# Editing a minibinder against a bacterial polyketide cyclase

The target is a bacterial polyketide cyclase: MWTTAETATTPLPRDRVWEAVRDLHTGALTYSGADGFELHGPFAVGTELTVTPEGQESIRSTIAVLEPGRTYADVTEFGDVRLTFRYDLEDGPGDDTAGEPAGTVVRYSLTIDGPGADAVGPELGPQISADFPESLAALLAESERRAGRSRLDA

The starting minibinder is: SEEEAEEVLLKLLLFLISRFRNGSVEALEKIFEALEKYAEGQDPEYKKVFEKLKKKLEEKGFFFFF

Predicted complex (target, then binder):
Amino acid sequence: MWTTAETATTPLPRDRVWEAVRDLHTGALTYSGADGFELHGPFAVGTELTVTPEGQESIRSTIAVLEPGRTYADVTEFGDVRLTFRYDLEDGPGDDTAGEPAGTVVRYSLTIDGPGADAVGPELGPQISADFPESLAALLAESERRAGRSRLDA
Amino acid sequence: SEEEAEEVLLKLLLFLISRFRNGSVEALEKIFEALEKYAEGQDPEYKKVFEKLKKKLEEKGFFFFF
Repeated sequence: MWTTAETATTPLPRDRVWEAVRDLHTGALTYSGADGFELHGPFAVGTELTVTPEGQESIRSTIAVLEPGRTYADVTEFGDVRLTFRYDLEDGPGDDTAGEPAGTVVRYSLTIDGPGADAVGPELGPQISADFPESLAALLAESERRAGRSRLDA
Repeated sequence: SEEEAEEVLLKLLLFLISRFRNGSVEALEKIFEALEKYAEGQDPEYKKVFEKLKKKLEEKGFFFFF
């Protein structure tokens, strides 16, 4: 088993970040730097989705963990090598002195396991996850843009 | 079967190429070394299919950054 994670924070409430994670993986949200997603059924554990990196062949994945507001994970398999891509959302500490609400701490992780993982995980895991800081930053930037549009429209 | 081995190796190769954005010789060598190691741990047909796939790509060049 090989695993890595990237963590970032945003001032947004956890529910707003969750909406972006959900809308990305249901195909309702697209933005520069995101993979394309097409969901083949309800947004639920066991539903398959098609992931299309820009300019590349599509791959199939399956929702493995879904805890609204908290956790999303999907699994892609290549033979006996399994890749799990996971988001975890937690409330941040806030600022009690200023009465400021908690933001969100977001973790994006990859786990490579299965009988074939030893050949792939340590050797290629770092490269597969090399863009995680940029991908996570892009998701949070888009989430913040969406929240700003909602305030202006209100 | 050789067909199943080819499907697995080809899909894994294409996925890995998509994650290595610069397409450098070092990146491609790293991908092929890992795939060779993977194939050696599988049924014997995987190594045969790996060598065929590598040869085809070498003959046609790489399609990553046309």

Every structure and every effect on binding here is predicted by computation, not measured.

## Round 1

What follows from changing the binder's phenylalanine 15 to tyrosine, phenylalanine 20 to alanine, alanine 34 to isoleucine and glutamine 42 to glutamate?

Binding is predicted to weaken greatly, leaving the starting design as the incumbent. In that design, Phe15 on the first helix nestles among target Ile59, Phe78, Leu83 and Ile128, while loop residue Gln42 hydrogen-bonds to target Asp80. A buried hydroxyl or neighbouring negative charges could be costly, but the variant has no reliable placement to inspect.

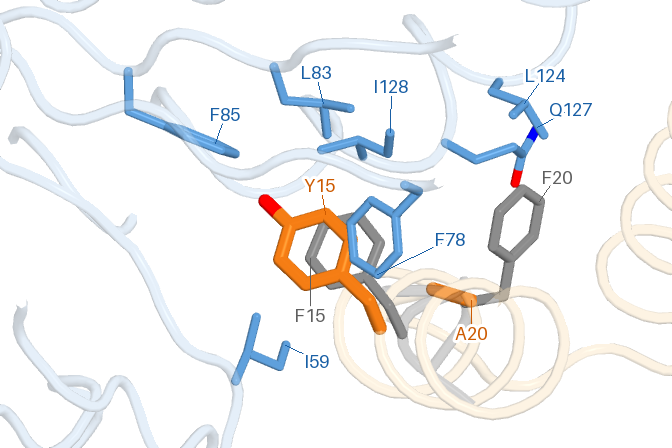
Phenylalanine 15 to tyrosine and phenylalanine 20 to alanine near target Phe78, Leu124 and Ile128, with old side chains gray, new ones orange and target residues blue. Here and below, any dashes link polar atoms that lie close in one sampled model; the text counts only contacts that most of the models share.

## Round 2

How does the binder fare with valine 8 to methionine, arginine 19 to glutamate and tyrosine 38 to arginine?

These edits are expected to reduce affinity sharply. The incumbent's Arg19 forms a salt bridge with target Asp131, which glutamate would probably repel. Its second-helix Tyr38 hydrogen-bonds to target Asp80 and rests against Val81 and Gly116. The variant's position is uncertain, so either loss could matter.

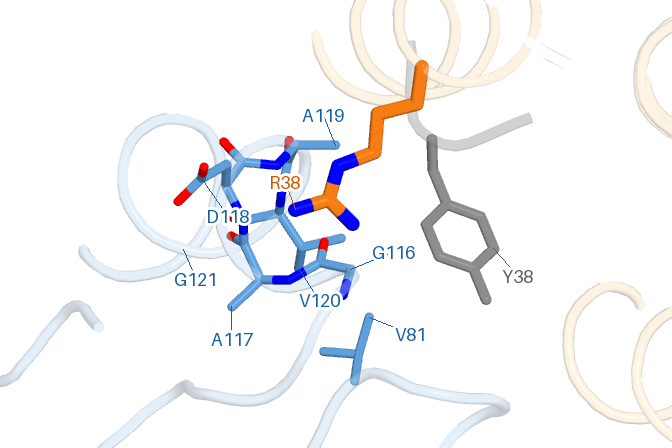
Tyrosine 38 to arginine, overlaid on the earlier pose, near target Val81, Gly116 and Val120.

## Round 3

What about isoleucine 31 to phenylalanine and tyrosine 38 to asparagine, both on the second helix?

Much weaker binding is predicted, with no dependable docking. Binder Ile31 only grazes target Leu124, and a ring may not fit there. Asparagine is probably too short to replace Tyr38 against target Asp80 and Val81.

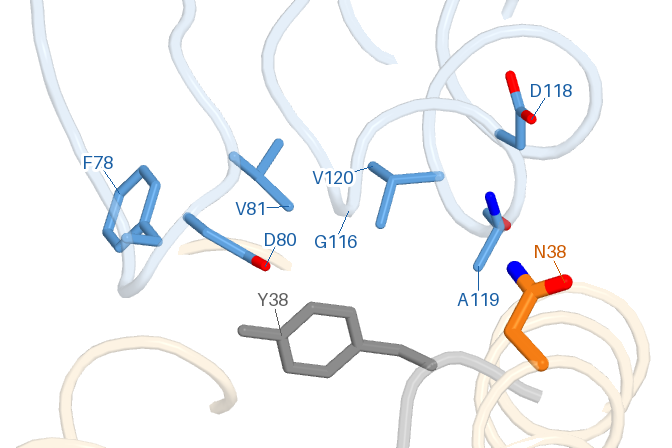
Tyrosine 38 to asparagine, superimposed on the earlier pose, near target Asp80 and Val81.

## Round 4

What is the effect of leucine 12 to phenylalanine, phenylalanine 15 to isoleucine, serine 18 to threonine and glutamine 42 to serine?

Expected affinity falls steeply, and the binder finds no clear position. The incumbent's Leu12 and Phe15 both lean on target Phe78, and Ser18 meets target Gln56. Moving the aromatic ring a helical turn may spoil the fit despite preserving hydrophobic character.

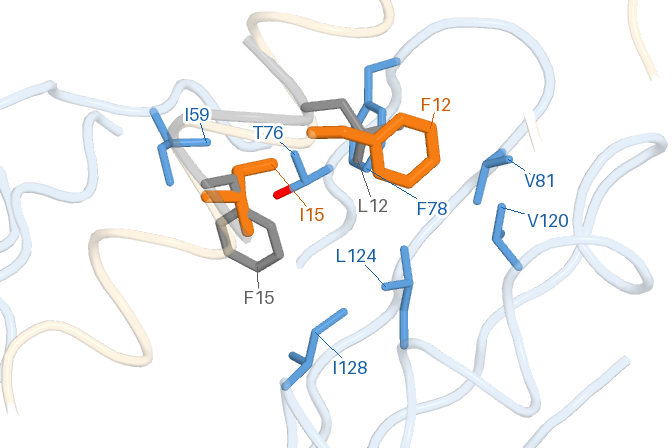
Phenylalanine 15 to isoleucine and leucine 12 to phenylalanine near target Ile59, Phe78 and Ile128.

## Round 5

What happens in the loop after the first helix with phenylalanine 20 to asparagine and arginine 21 to lysine?

The pair is predicted to strengthen binding, and this design becomes the incumbent. Binder Lys21 keeps arginine's salt bridge to target Asp131. Asn20 gives up the ring's contacts with target Leu124 and Gln127 without finding a steady partner, so the contacts do not explain the gain.

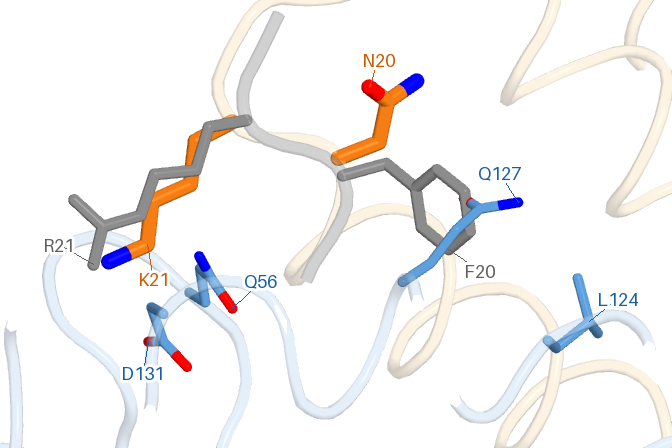
Phenylalanine 20 to asparagine and arginine 21 to lysine near target Leu124, Gln127 and Asp131.

## Round 6

How do leucine 12 to methionine, leucine 14 to arginine, isoleucine 31 to arginine and alanine 34 to valine compare?

They are expected to reduce affinity severely. The incumbent's Ile31 and Ala34 both touch target Leu124, where added charge or bulk may fit poorly. With no trustworthy arrangement for the variant, the cause stays open.

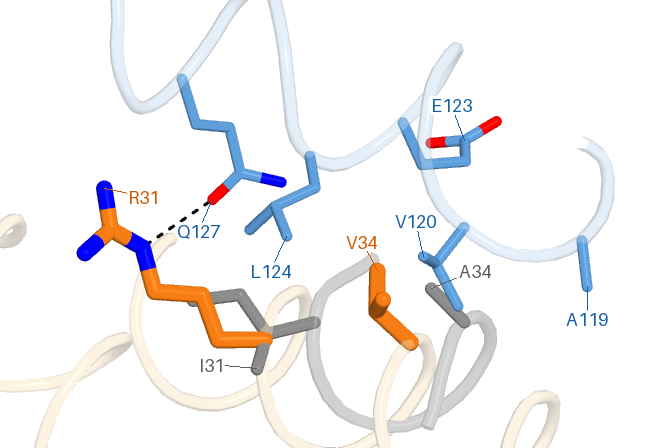
Alanine 34 to valine and isoleucine 31 to arginine near target Glu123, Leu124 and Gln127.

## Round 7

What comes of phenylalanine 15 to methionine with alanine 27 to arginine?

Binding is predicted to weaken. Binder Met15 keeps the ring's hydrophobic partners, and second-helix Arg27 hydrogen-bonds to target Gln127, which alanine only brushed. Although other contacts appear, binder Tyr38 loses target Asp80 and Val81, and Lys37 loses target Ala119. Those losses may outweigh the gains.

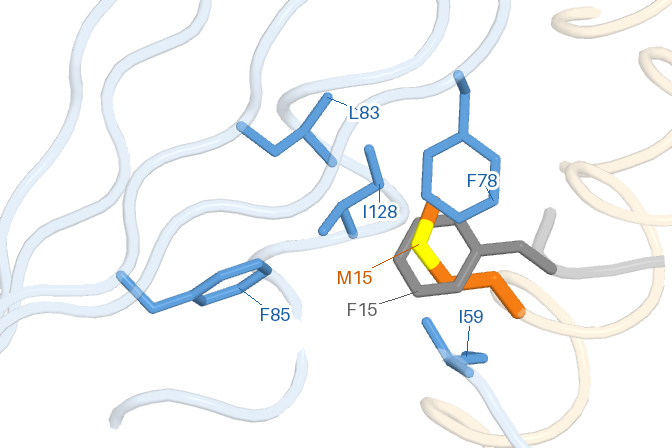
Phenylalanine 15 to methionine among target Ile59, Phe78, Leu83 and Ile128.

## Round 8

How does the first helix respond to valine 8 to isoleucine, serine 18 to alanine and arginine 19 to lysine?

The combination is expected to reduce affinity. Binder Ile8 still meets target Gly79, and Ala18 adds target Pro53. Lys19 stays against target Ile128 but lacks arginine's hydrogen bond to that backbone and its salt bridge to Asp131, a plausible cost in this design.

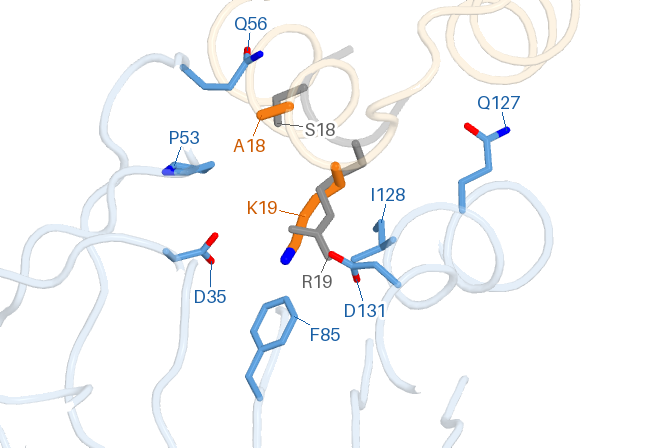
Arginine 19 to lysine and serine 18 to alanine near target Pro53, Ile128 and Asp131.

## Round 9

What results from leucine 12 to serine, leucine 14 to tyrosine, leucine 16 to proline and alanine 27 to lysine?

A large loss of binding is predicted, with no convincing complex. The incumbent's Leu12 covers target Phe78, and Leu16 covers target Leu124 and Ile128. Serine offers little nonpolar surface, and proline probably disrupts the first helix.

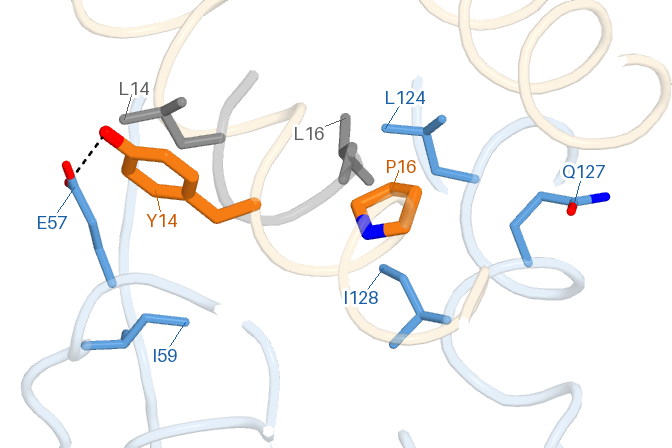
Leucine 16 to proline and leucine 14 to tyrosine near target Glu57, Leu124 and Ile128.

## Round 10

Where do leucine 16 to alanine, arginine 19 to lysine and alanine 27 to aspartate lead?

Together they are expected to enhance affinity, making a new incumbent. Binder Ala16 only skims the target, Lys19 now pairs with target Asp35, and Asp27 and Asn20 hydrogen-bond to target Gln127. Binder Phe15 also reaches target Pro53 and Phe85, perhaps because a smaller neighbour lets it settle. Lys19 featured in round 8 too, so its value may depend on context.

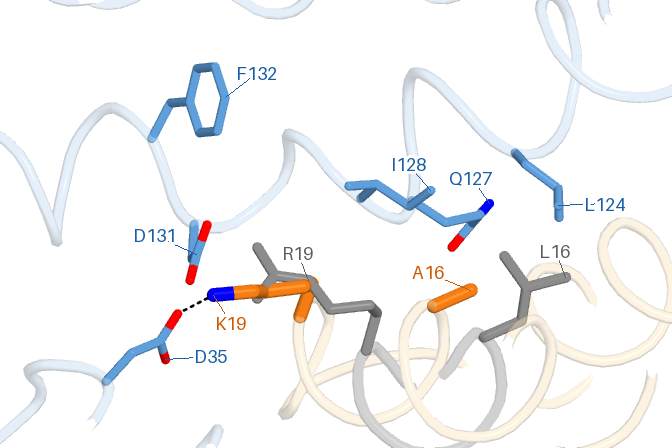
Arginine 19 to lysine and leucine 16 to alanine near target Asp35, Ile128 and Asp131.

## Round 11

What do leucine 12 to glutamine and phenylalanine 15 to tyrosine do?

Predicted binding weakens considerably. Both binder positions keep their neighbours, and Gln12 even hydrogen-bonds to the backbone of target Phe78, though binder Lys21 loses a salt bridge with target Glu54. Polar groups on this hydrophobic patch probably give up water without enough in return.

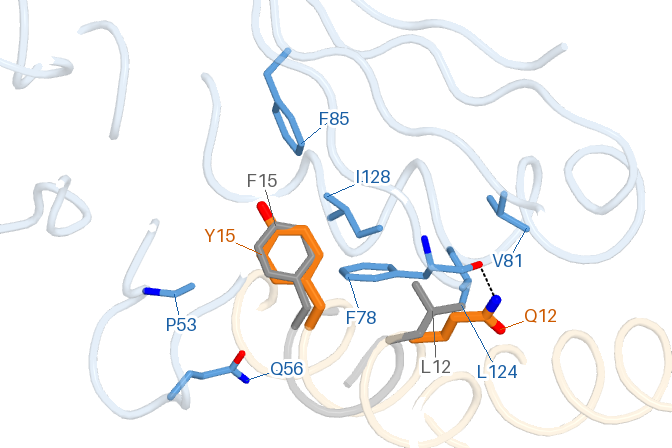
Phenylalanine 15 to tyrosine and leucine 12 to glutamine near target Phe78, Phe85 and Leu124.

## Round 12

And leucine 12 to glutamine with serine 18 to alanine and leucine 35 to alanine?

Affinity is expected to drop sharply, and the docking is unresolved. Gln12 again puts an amide where leucine met target Phe78 and Leu124. Binder Leu35, on the second helix, hardly reaches the target, but may support the binder's own fold.

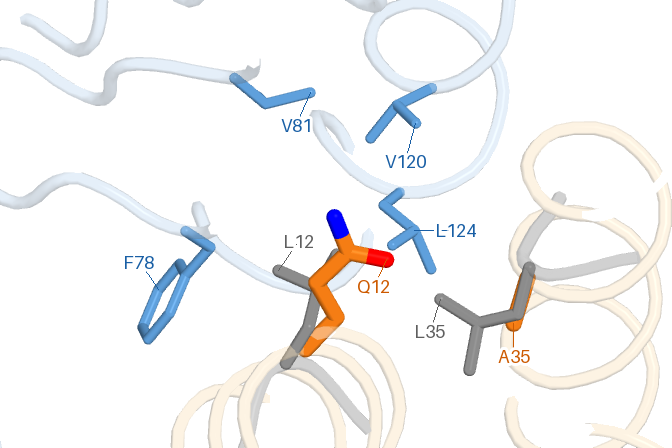
Leucine 12 to glutamine and leucine 35 to alanine near target Phe78, Val81 and Leu124.

## Round 13

What changes with lysine 11 to arginine and lysine 19 to tyrosine?

These edits are predicted to weaken binding greatly. Binder Arg11 stays against target Phe78, but Tyr19 trades the salt bridge to target Asp35 for a hydrogen bond and crowds in beside Pro53, which binder Phe15 no longer touches. Binder Lys21 also loses target Glu54. This acidic region seems to prefer a flexible positive side chain.

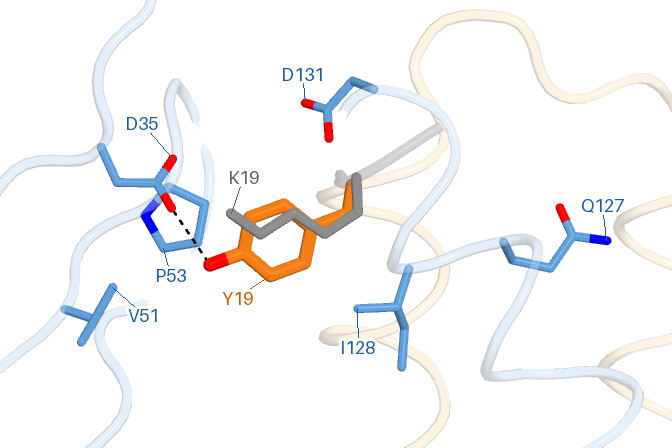
Lysine 19 to tyrosine near target Asp35, Pro53 and Ile128.

## Round 14

How do serine 18 to arginine, asparagine 20 to histidine and tyrosine 38 to glutamate fare?

Far lower affinity is expected, and no binding mode emerges clearly. Glutamate would replace binder Tyr38's hydrogen bond to target Asp80 with a like charge. His20 may also disturb asparagine's bond to target Gln127.

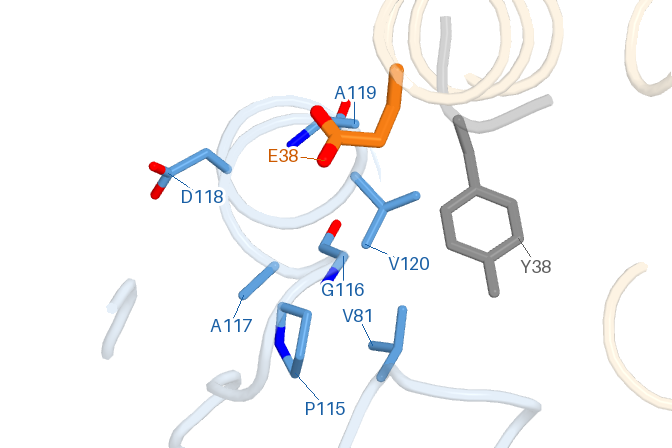
Tyrosine 38 to glutamate, overlaid on the earlier pose, near target Val81, Asp118 and Val120.

## Round 15

What about asparagine 20 to histidine, isoleucine 31 to asparagine and tyrosine 38 to tryptophan?

Binding is predicted to be much weaker, with the binder's placement in doubt. Tryptophan is aromatic but bulkier, and lacks the hydroxyl that Tyr38 offers target Asp80. Asn31 would also remove nonpolar cover from target Leu124.

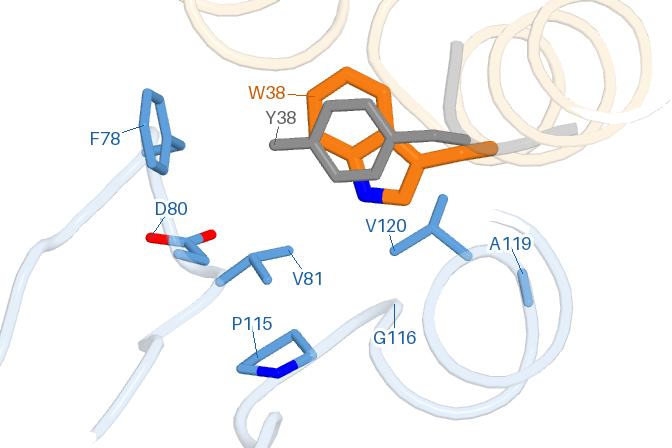
Tyrosine 38 to tryptophan near target Asp80, Val81 and Val120.

## Round 16

What follows from serine 18 to glutamate and alanine 34 to valine?

The pair is expected to reduce affinity substantially. Binder Glu18 brings a negative charge close to target Glu54. Val34 adds target Val120 to alanine's contacts, but neighbouring Lys37 and Tyr38 lose target Ala119 and Gly116, and binder Asp27 loses its hydrogen bond. Repulsion and a displaced second helix could both contribute.

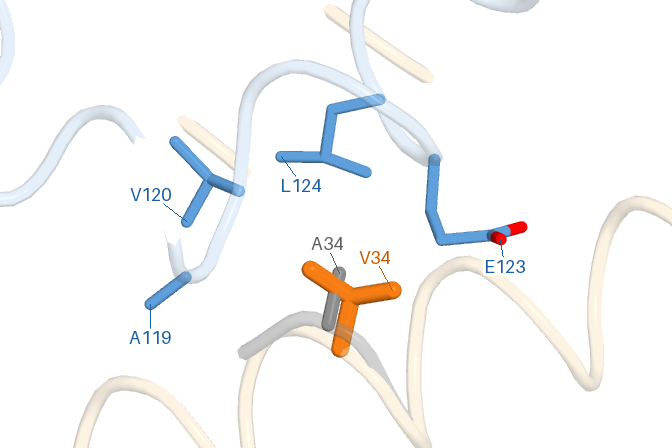
Alanine 34 to valine near target Val120, Glu123 and Leu124.

## Round 17

How does the binder respond to valine 8 to isoleucine, leucine 12 to methionine, glutamate 33 to arginine and glutamine 42 to lysine?

Stronger binding is predicted, and this becomes the incumbent. Binder Ile8 adds target Phe78, Met12 extends to target Val81, and Lys42 turns the hydrogen bond with target Asp80 into a salt bridge. Position 33 has no steady partner before or after. Fuller hydrophobic cover and matched charges are plausible reasons, though no edit is isolated.

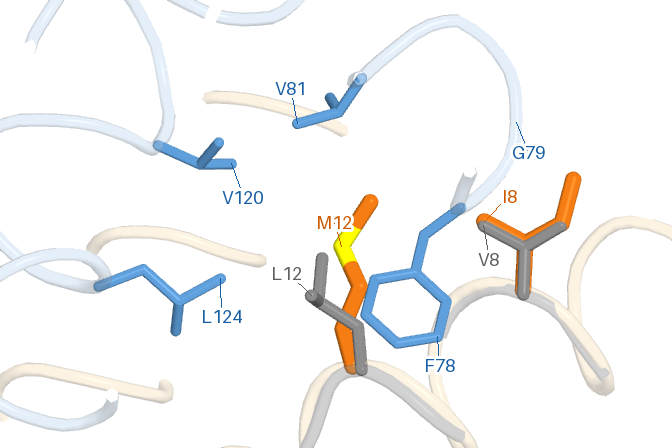
Leucine 12 to methionine and valine 8 to isoleucine near target Phe78, Gly79 and Val81.

## Round 18

What is the effect of methionine 12 to threonine and serine 18 to aspartate?

Expected affinity falls a long way. The shorter Thr12 keeps target Phe78 but loses Val81 and Leu124, and binder Phe15 slips off target Leu83. Asp18 sits near target Asp35, echoing the charge conflict of round 16.

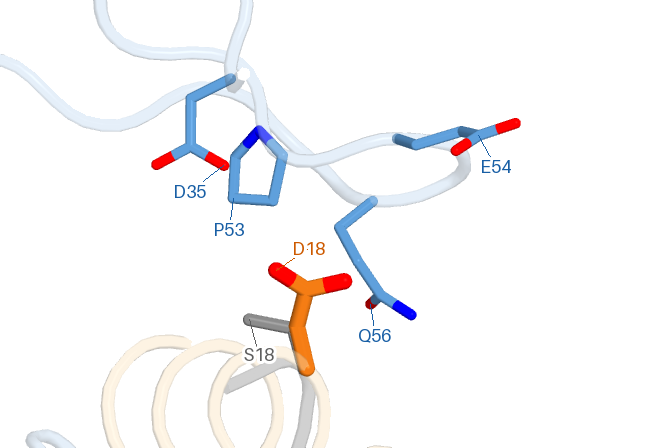
Serine 18 to aspartate near target Asp35, Pro53 and Glu54.

## Round 19

What happens with serine 18 to methionine, lysine 19 to histidine, alanine 34 to tryptophan and lysine 37 to valine?

They are predicted to weaken binding severely, with no credible placement. Mostly neutral histidine is unlikely to keep Lys19's salt bridges to target Asp35 and Asp131, and Trp34 may crowd the target helix bearing Leu124.

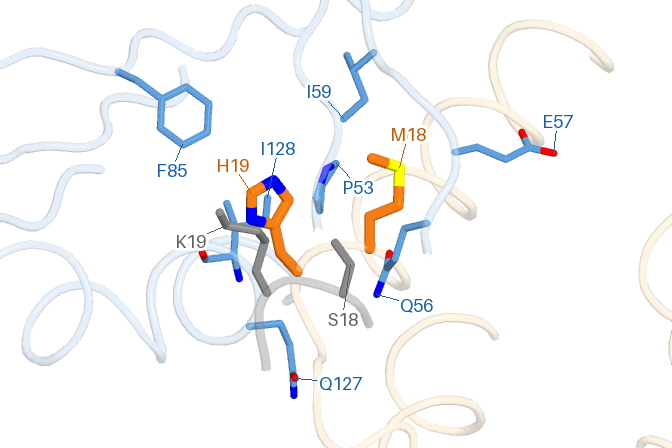
Lysine 19 to histidine and serine 18 to methionine near target Pro53, Gln56 and Ile128.

## What the predictions favor

The best design comes from round 17 and retains the edits of rounds 5 and 10. It is predicted to bind far more strongly than the start, with a confidently modelled interface: SEEEAEEILLKMLLFAISKNKNGSVEDLEKIFRALEKYAEGKDPEYKKVFEKLKKKLEEKGFFFFF

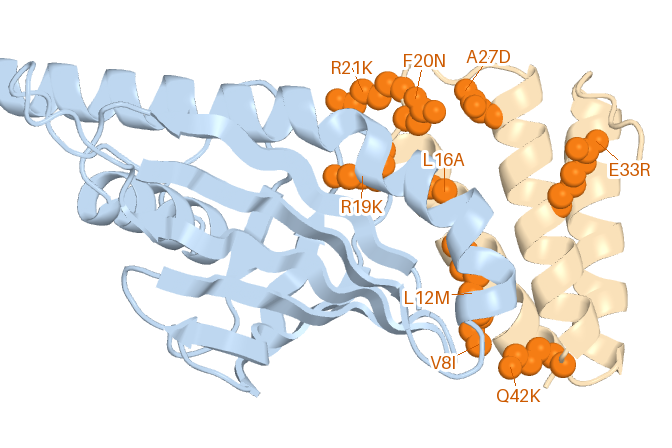
The final complex, with the target pale blue, the binder pale orange and side chains that differ from the start as orange spheres.

Because edits always come in groups, preferences at single positions are inferences. The predictions favor a nonpolar centre: binder Ile8, Met12 and Phe15 around target Phe78, with Phe15 reaching Ile59, Leu83, Phe85 and Ile128, and binder Ile31 against target Leu124.

Around it, they favor positive side chains facing target acids: Lys19 for Asp35 and Asp131, Lys21 for Glu54, and Lys42 for Asp80. Binder Asn20 and Asp27 hydrogen-bond to target Gln127, while Tyr38 supplies both a ring for target Val81 and a hydroxyl for Asp80. Small residues suit binder positions 16, 18 and 34.

The predictions argue against polar side chains at 12 or 15, negative charge at 18 or 19, proline in the first helix, bulk at 34 and replacing Tyr38.